User: The target is a phosphatidic acid phosphatase type 2/haloperoxidase domain-containing protein from an unclassified Limnohabitans.

Target sequence: MQQLLSKLILLGSMAVLSLQAHALDSTTRNANLVTIGLPAFAAGMSFLNDDTAGVVQLVKSEVVTLGIVEVLKSTTHEMRPNGKDDKSFPSGHAAVAFSAAQYMQMKGGWEYGVPAYLAASYVAWARVDAREHHWRDVAAGAATGMLTTYYFTDANTGRRLGMSWTGRSASLQFQQPLN

Starting minibinder: DMLEMLLIMKAMMRFEEVKKDPNATLLTLFINFDGDDITADLEVNNEPAYHFYLDGDKVIEEEQ

Modelled complex:
């Protein structure tokens, strides 16, 4: 009797803690889903339009975006607001989400771009709300993702993407020739 | 706060608007992060055209 009652109380307590943990993580889960979902939707959009070159452009954009983010995280050593580690600058989630949003804007126009930018902005907000990043981290991630995607998507010759960084300073440069 | 994101978006929007200018032959966009400060600069034909910065709780777009 007492061992069964103790087991039931323990199981009940673990279930309540699990429900509380799930509820506290719902915003983080949604942000992770959107971060993956936007590039997946962008790729699906291009596959449905028989735009294989576009899919290659999107993949290049995401890979180079993540490469830039990793280099900056590994060299800037910015402490996260929650103290978790020193990989705060820039936000990878924001970079990936805004890269996909920029791609959708360039390929599908405002009908795709507006919802995509709103979804990416939700990701940025969720990372700040979770204390994983400062607003400057998600802004830098967004700029990185958008400018890199601009560089690769329907590219013409003469575009230049540059960056520099030291300590707490970084600069992104994008040059677009116009005919 | 969200002003950093708003600054980036305003700079990108101006970039797209200036692309429509028939006299524009080269656009250069700079996004600068200096400590906690964020600024942007848009050059048109290698000349300063717009500067973006934060002033209190506002994003300022200043024509050069």
């Amino acid at each position: 009797m007492q061992q069964l009652l103790s087991k039931l109380i323990l199981l009940g307590s673990m279930a309540v803690l699990s429900l509380q943990a799930h509820a506290l993580d719902s915003t983080t889960r949604n942000a992770n889903l959107v971060t993956i979902g936007l590039p997946a939707f962008a790729a699906g959009m291009s596959f449905l339009n028989d735009d294989t070159a576009g899919v290659v452009q999107l993949v290049k954009s995401e890979v180079v975006t993540l490469g830039i983010v990793e280099v900056l995280k590994s060299t800037t050593h910015e402490m996260r607001p929650n103290g978790k580690d020193d990989k705060s600058f820039p936000s990878g989630h924001a970079a990936v989400a805004f890269s996909a949003a920029q791609y959708m804007q360039m390929k599908g126009g405002w009908e795709y771009g507006v919802p995509a930018y709103l979804a990416a902005s939700y990701v940025a907000w969720a990372r700040v709300d979770a204390r994983e990043h400062h607003w400057r981290d998600v802004a830098a991630g967004a700029a990185t993702g958008m400018l890199t995607t601009y560089y690769f998507t329907d590219a013409n010759t003469g575009r230049r993407l540059g960056m520099s960084w030291t300590g707490r300073s970084a600069s992104l440069q994008f040059q677009q020739p116009l005919n | 706060d969200m002003l950093e994101m708003l600054l980036i978006m305003k700079a990108m929007m101006r970039f797209e608007e200036v692309k429509k200018d028939p006299n524009a032959t080269l656009l250069t966009l700079f996004i600068n992060f200096d400590g906690d400060d964020i600024t942007a600069d848009l050059e048109v034909n290698n000349e300063p055209a717009y500067h973006f910065y934060l002033d209190g709780d506002k994003v300022i777009e200043e024509e050069q």

Reply: Every structure and outcome here is computed by a prediction model, with nothing measured in the lab.

User: The first round mutates the binder's isoleucine 31 to asparagine. What happens?

Reply: It ranks far worse. Ile31 lies in the binder's first strand, hydrogen-bonding through its backbone to target Leu172, but the variant has no reliable pose. Asparagine is polar and less suited to strands, which may unsettle this pairing.

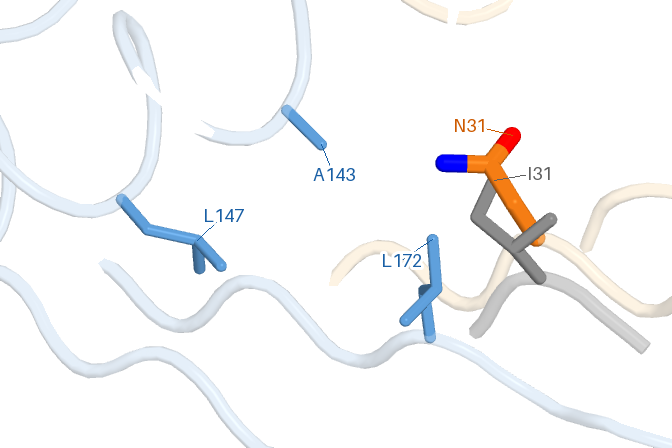
Isoleucine 31 to asparagine near target Ala143, Leu147 and Leu172, with the old side chain gray, the new orange and the target blue. In every panel, a dashed line is a polar contact in that particular model; some don't hold up in repeat predictions, and the text doesn't count them.

User: What about phenylalanine 15 to leucine with phenylalanine 33 to leucine?

Reply: Predicted binding is much weaker. Phe15, in the binder's first helix, rests against target Tyr150, Phe174 and Gln176, while the strand's Phe33 meets target Phe89, Ala139, Ala140 and Ala170. The model cannot place the variant confidently, and losing either ring could be responsible.

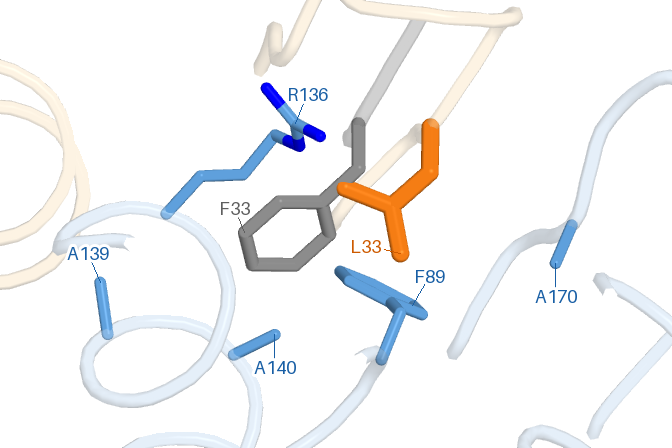
Phenylalanine 33 to leucine, with target Phe89, Ala139, Ala140 and Ala170.

User: And leucine 27 to methionine with phenylalanine 30 to methionine?

Reply: The pair is predicted to be harmless, though without gain, so the starting design remains the current lead. Both strand positions keep their partners: target Gln176 and Leu178 for Met27, and Gln173 for Met30. Flexible, nonpolar methionine seems an adequate substitute.

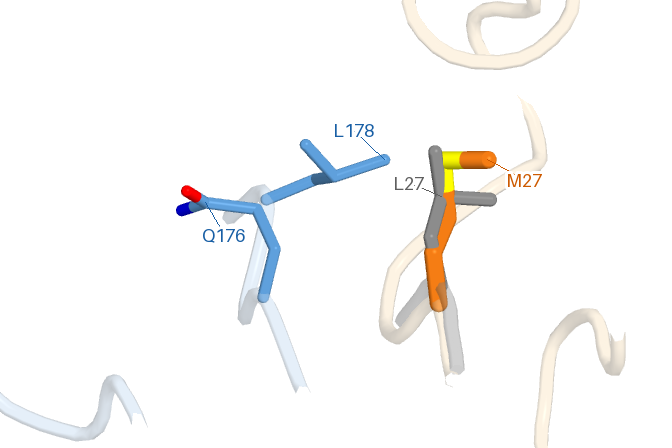
Leucine 27 to methionine, with target Gln176 and Leu178.

User: How does methionine 12 to glutamine fare?

Reply: It ranks much worse. This helix position trades contact with target Leu147 for Met146, which binder Met9 stops touching. Glutamine is similar in length, but its polar amide probably suits this greasy surface poorly.

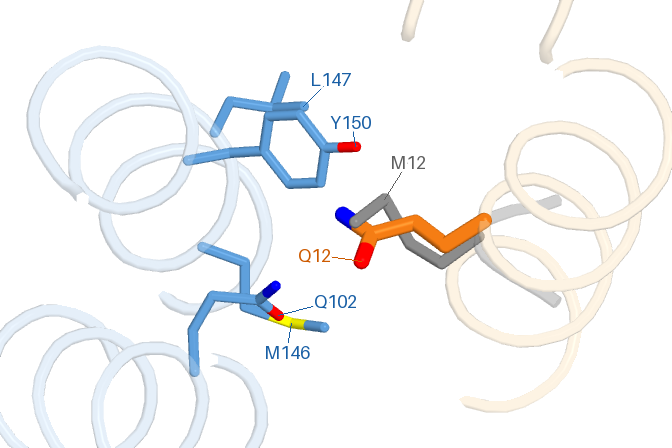
Methionine 12 to glutamine, with target Met146, Leu147 and Tyr150.

User: What does lysine 19 to tyrosine do?

Reply: It is predicted to be very harmful. Lys19 reaches from the helix to hydrogen-bond with target Tyr150, and the variant's pose is uncertain. A stiff ring may be unable to copy that flexible reach.

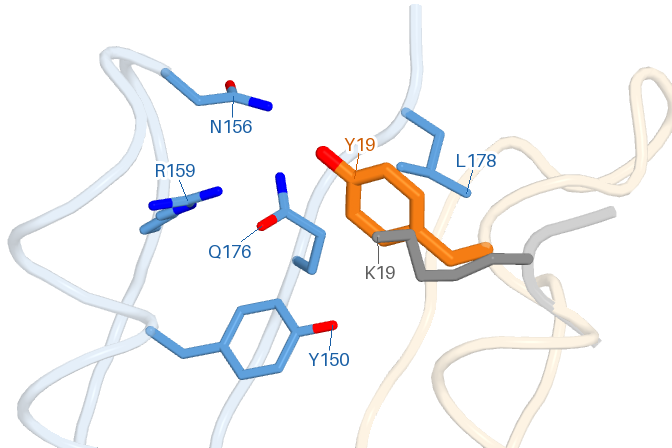
Lysine 19 to tyrosine, with target Tyr150, Gln176 and Leu178.

User: And glutamate 4 to arginine?

Reply: Predicted binding is far weaker, with no dependable pose. Glu4, early in the helix, only grazes target Trp135, Arg136 and Ala139, so lost contacts explain little. Repulsion from Arg136 is one possibility.

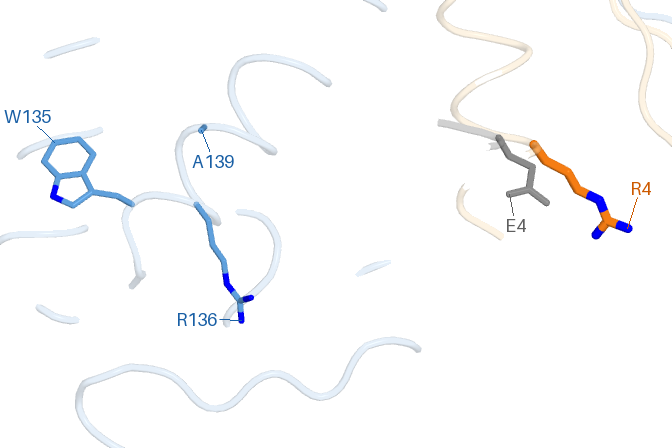
Glutamate 4 to arginine, with target Trp135, Arg136 and Ala139.

User: What about leucine 27 to valine with phenylalanine 33 to leucine?

Reply: This ranks far worse, and its placement is unresolved. Shorter side chains could loosen the strand at both ends, beside target Leu178 and Phe89. Leu33 has now appeared in two poor variants, though never alone.

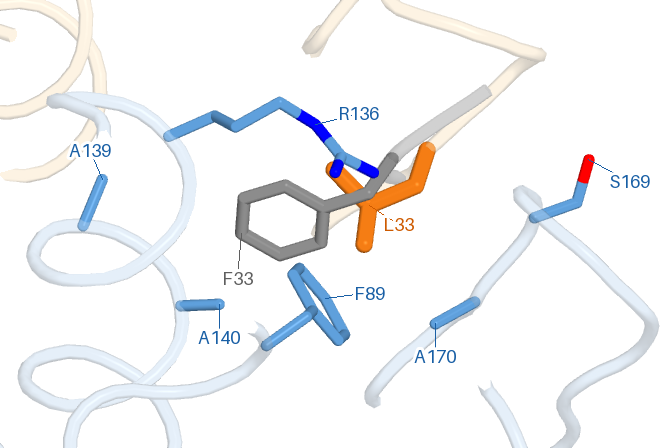
Phenylalanine 33 to leucine, laid onto the earlier design's pose, with target Phe89, Ala140 and Ala170.

User: Suppose we change aspartate 1 to valine and glutamate 4 to leucine?

Reply: Together they are predicted to be very harmful. Both original residues merely brush the target around Trp135, and the variant yields no trustworthy pose. Removing negative charge near target Arg136 might matter, but the contacts do not establish a cause.

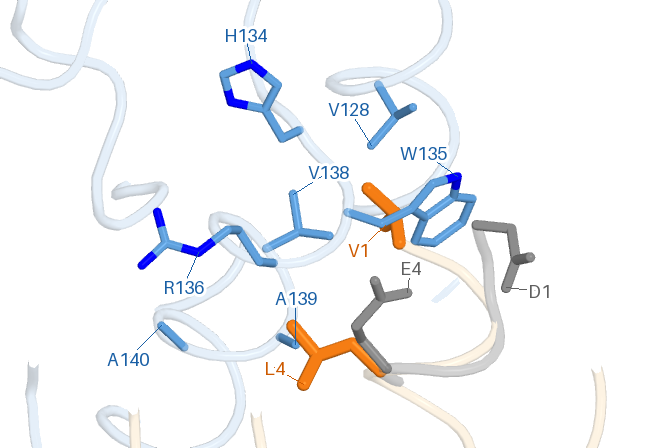
Glutamate 4 to leucine and aspartate 1 to valine, laid onto the earlier design's pose, with target Trp135 and Arg136.

User: How about methionine 5 to phenylalanine?

Reply: It ranks better and becomes the current lead. In the helix, Met5 touches target Phe98, Trp135, Val138, Ala139 and Ala142, whereas Phe5 settles against Phe98, Ser121 and Trp135. A ring plausibly fits better beside those aromatic residues. Binder Glu4 also gains packing and a hydrogen bond with target Arg136, and binder Met12 reaches target Tyr150.

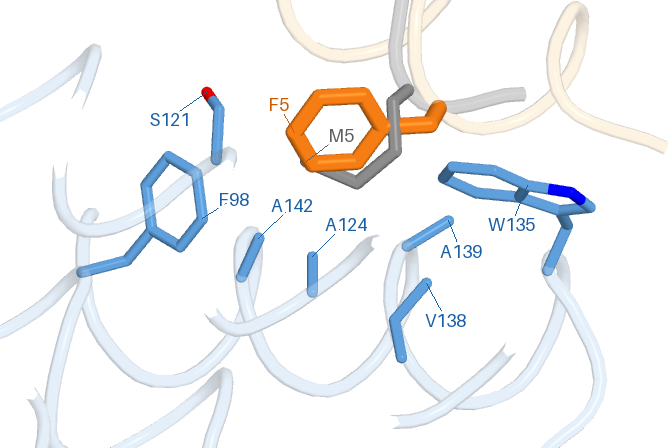
Methionine 5 to phenylalanine, with target Phe98, Ser121 and Trp135.

User: On that design, what about glutamate 4 to aspartate with phenylalanine 33 to tyrosine?

Reply: Predicted binding is much weaker. The shorter Asp4 loses the hydrogen bond to the backbone of target Arg136. Tyr33 keeps target Phe89 and gains a hydrogen bond to Glu78, but gives up packing against Ala140 and Ala170. Either mutation could carry the cost.

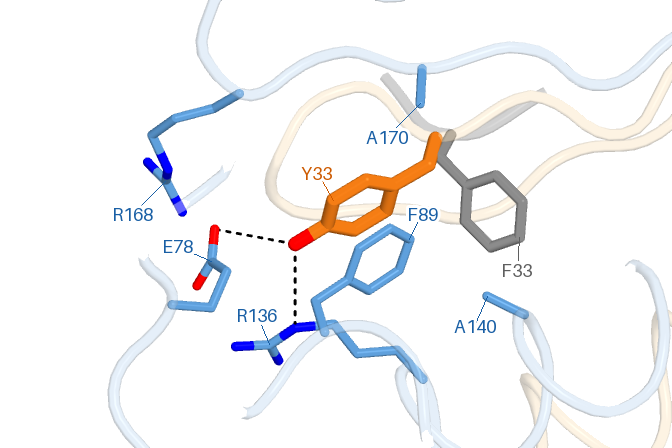
Phenylalanine 33 to tyrosine, with target Glu78, Phe89, Ala140 and Ala170.

User: And phenylalanine 15 to arginine with phenylalanine 33 to leucine?

Reply: The variant ranks far worse. Its pose shifts: Arg15 abandons target Tyr150, Phe174 and Gln176 for the backbone of Leu48, and Leu33 leaves target Phe89 for Gln3. The helix also loses its hold on target Trp135 and Arg136, suggesting that one or both rings help seat the binder.

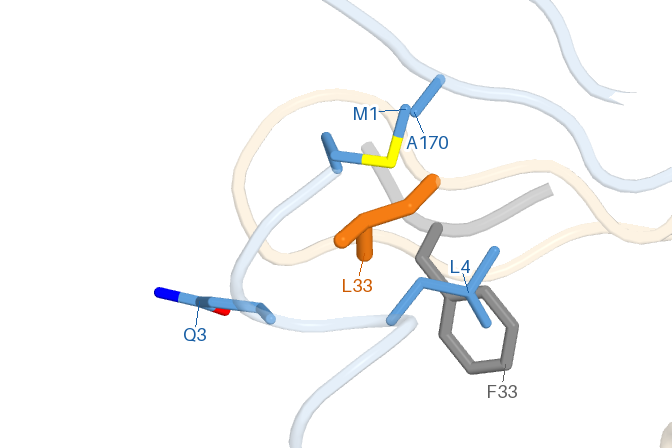
Phenylalanine 33 to leucine, with the old binder laid onto the new pose, near target Gln3 and Ala170.

User: What comes of phenylalanine 15 to tryptophan with leucine 27 to glutamine?

Reply: They are predicted to be very harmful, leaving the pose in doubt. Tryptophan may be too bulky beside target Tyr150 and Phe174, or glutamine too polar beside Leu178.

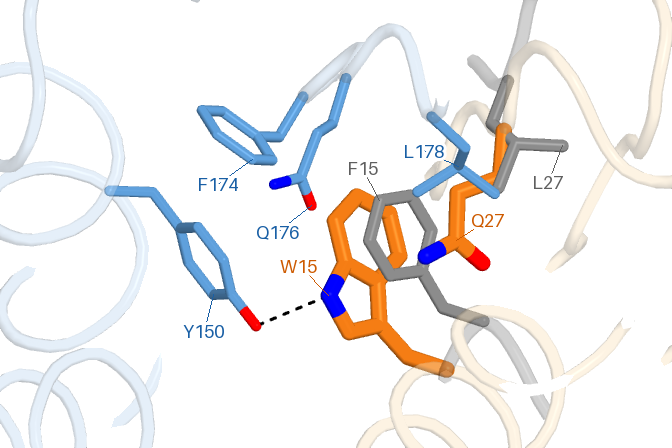
Phenylalanine 15 to tryptophan and leucine 27 to glutamine, with target Tyr150, Phe174, Gln176 and Leu178.

User: And phenylalanine 5 to leucine with phenylalanine 33 to tyrosine?

Reply: Predicted binding is far weaker. Leu5 retains target Phe98 but loses Ser121 and Trp135. Tyr33 again slips off target Ala140 and Ala170, this time without bonding to Glu78. Both sites appear less well filled.

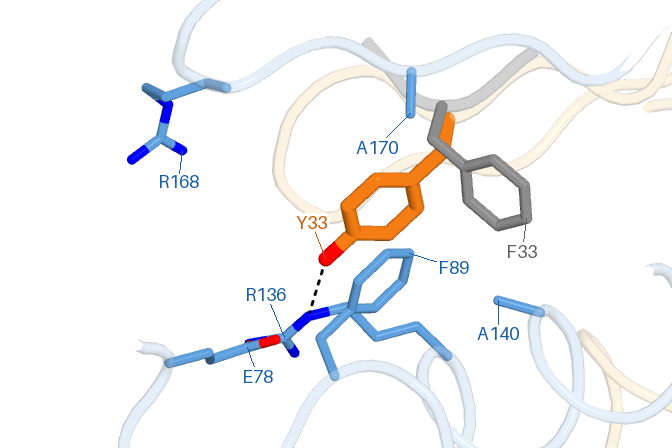
Phenylalanine 33 to tyrosine, with target Glu78, Phe89, Ala140 and Ala170.

User: How does leucine 27 to methionine do with isoleucine 31 to valine?

Reply: The ranking is essentially unchanged, and the current lead stays. Backbone bonds to target Gln176 and Leu172 persist, as does packing on Leu178. Unlike asparagine, valine is nonpolar and favors strands, which may explain why position 31 accepts it.

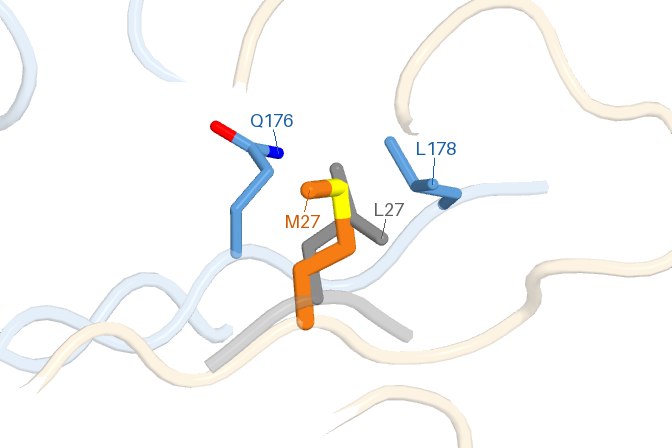
Leucine 27 to methionine, with target Gln176 and Leu178.

User: What about asparagine 32 to histidine with asparagine 46 to aspartate?

Reply: This pair is predicted to be helpful, and joins Phe5 in the current lead. In the strand, His32 preserves the hydrogen bond to target Ser171, while loop position 46 has no lasting target contact before or after. Binder Phe5 and Ile8 pick up target Ala124 and Ala139, respectively, but the contacts do not reveal which mutation helps.

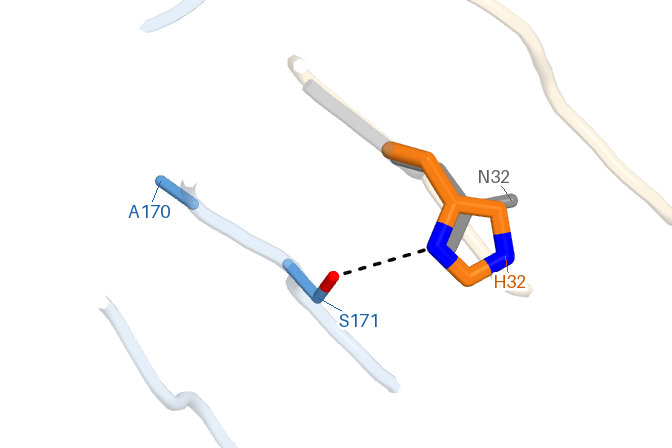
Asparagine 32 to histidine, with target Ala170 and Ser171.

User: And methionine 2 to valine with glutamate 4 to aspartate?

Reply: That ranks worse. Val2, just before the helix, still touches target Trp135, but Asp4 again lacks the bond to Arg136. Binder Phe5 loses target Ala124 and binder Met9 loses target Phe98, so the helix may sit less snugly.

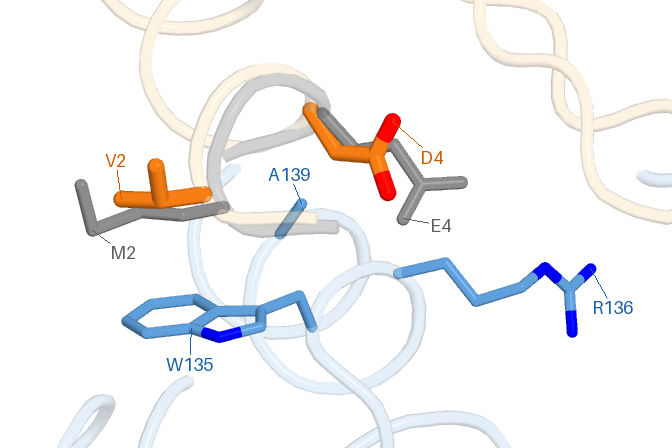
Glutamate 4 to aspartate and methionine 2 to valine, with target Trp135, Arg136 and Ala139.

User: What happens with glutamate 4 to proline and isoleucine 8 to valine?

Reply: Predicted binding is stronger, and both mutations enter the current lead. Pro4 lies against target Arg136 without the hydrogen bond, so neither that bond nor a negative charge is essential here. Val8 keeps target Ala139 and Ala143, although binder Phe5 loses Ala124. Proline often suits a helix's first turn and may steady it, but the contacts leave the gain unexplained and neither mutation appears alone.

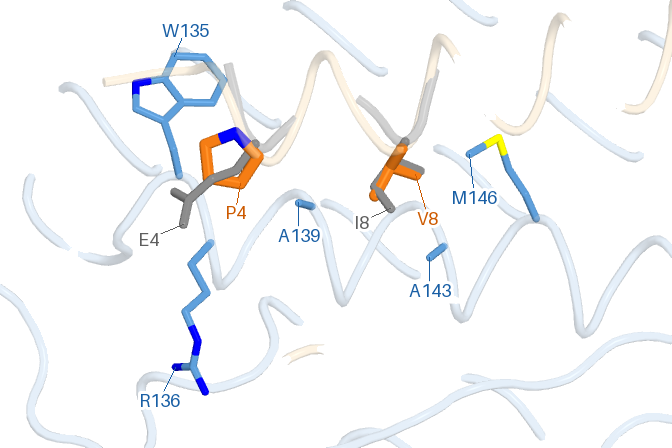
Isoleucine 8 to valine and glutamate 4 to proline, with target Arg136, Ala139 and Ala143.

User: Which design is best overall?

Reply: That one, carrying Pro4, Phe5, Val8, His32 and Asp46. It ranks far better than the start, with a confidently predicted interface.

Final sequence: DMLPFLLVMKAMMRFEEVKKDPNATLLTLFIHFDGDDITADLEVNDEPAYHFYLDGDKVIEEEQ

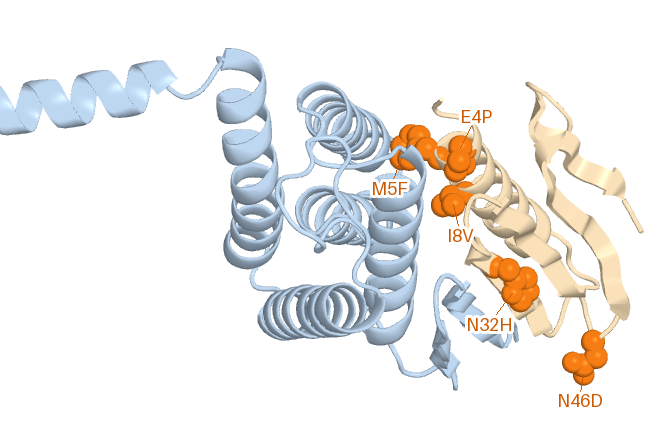
The whole final complex, target pale blue and binder pale orange, with side chains that differ from the start as orange spheres.

User: So what does this target want from a binder?

Reply: The predictions favor a strand that pairs with the target's backbone from Arg168 to Leu178, alongside a largely nonpolar helix face. In the strand, they favor leucine or methionine at binder position 27, isoleucine or valine at 31, a hydrogen-bonding partner for target Ser171 at 32, and phenylalanine at 33 against target Phe89.

In the helix, they favor phenylalanine at 5 beside target Phe98 and Trp135, and Met12, Phe15 and Lys19 around target Tyr150. Proline at 4 with valine at 8 also ranks well.

They disfavor asparagine at 31, glutamine at 12, tyrosine at 19 and arginine at 4. Every variant replacing Phe15 or Phe33 also ranks far worse, so those rings look best kept, although that evidence comes only from paired mutations.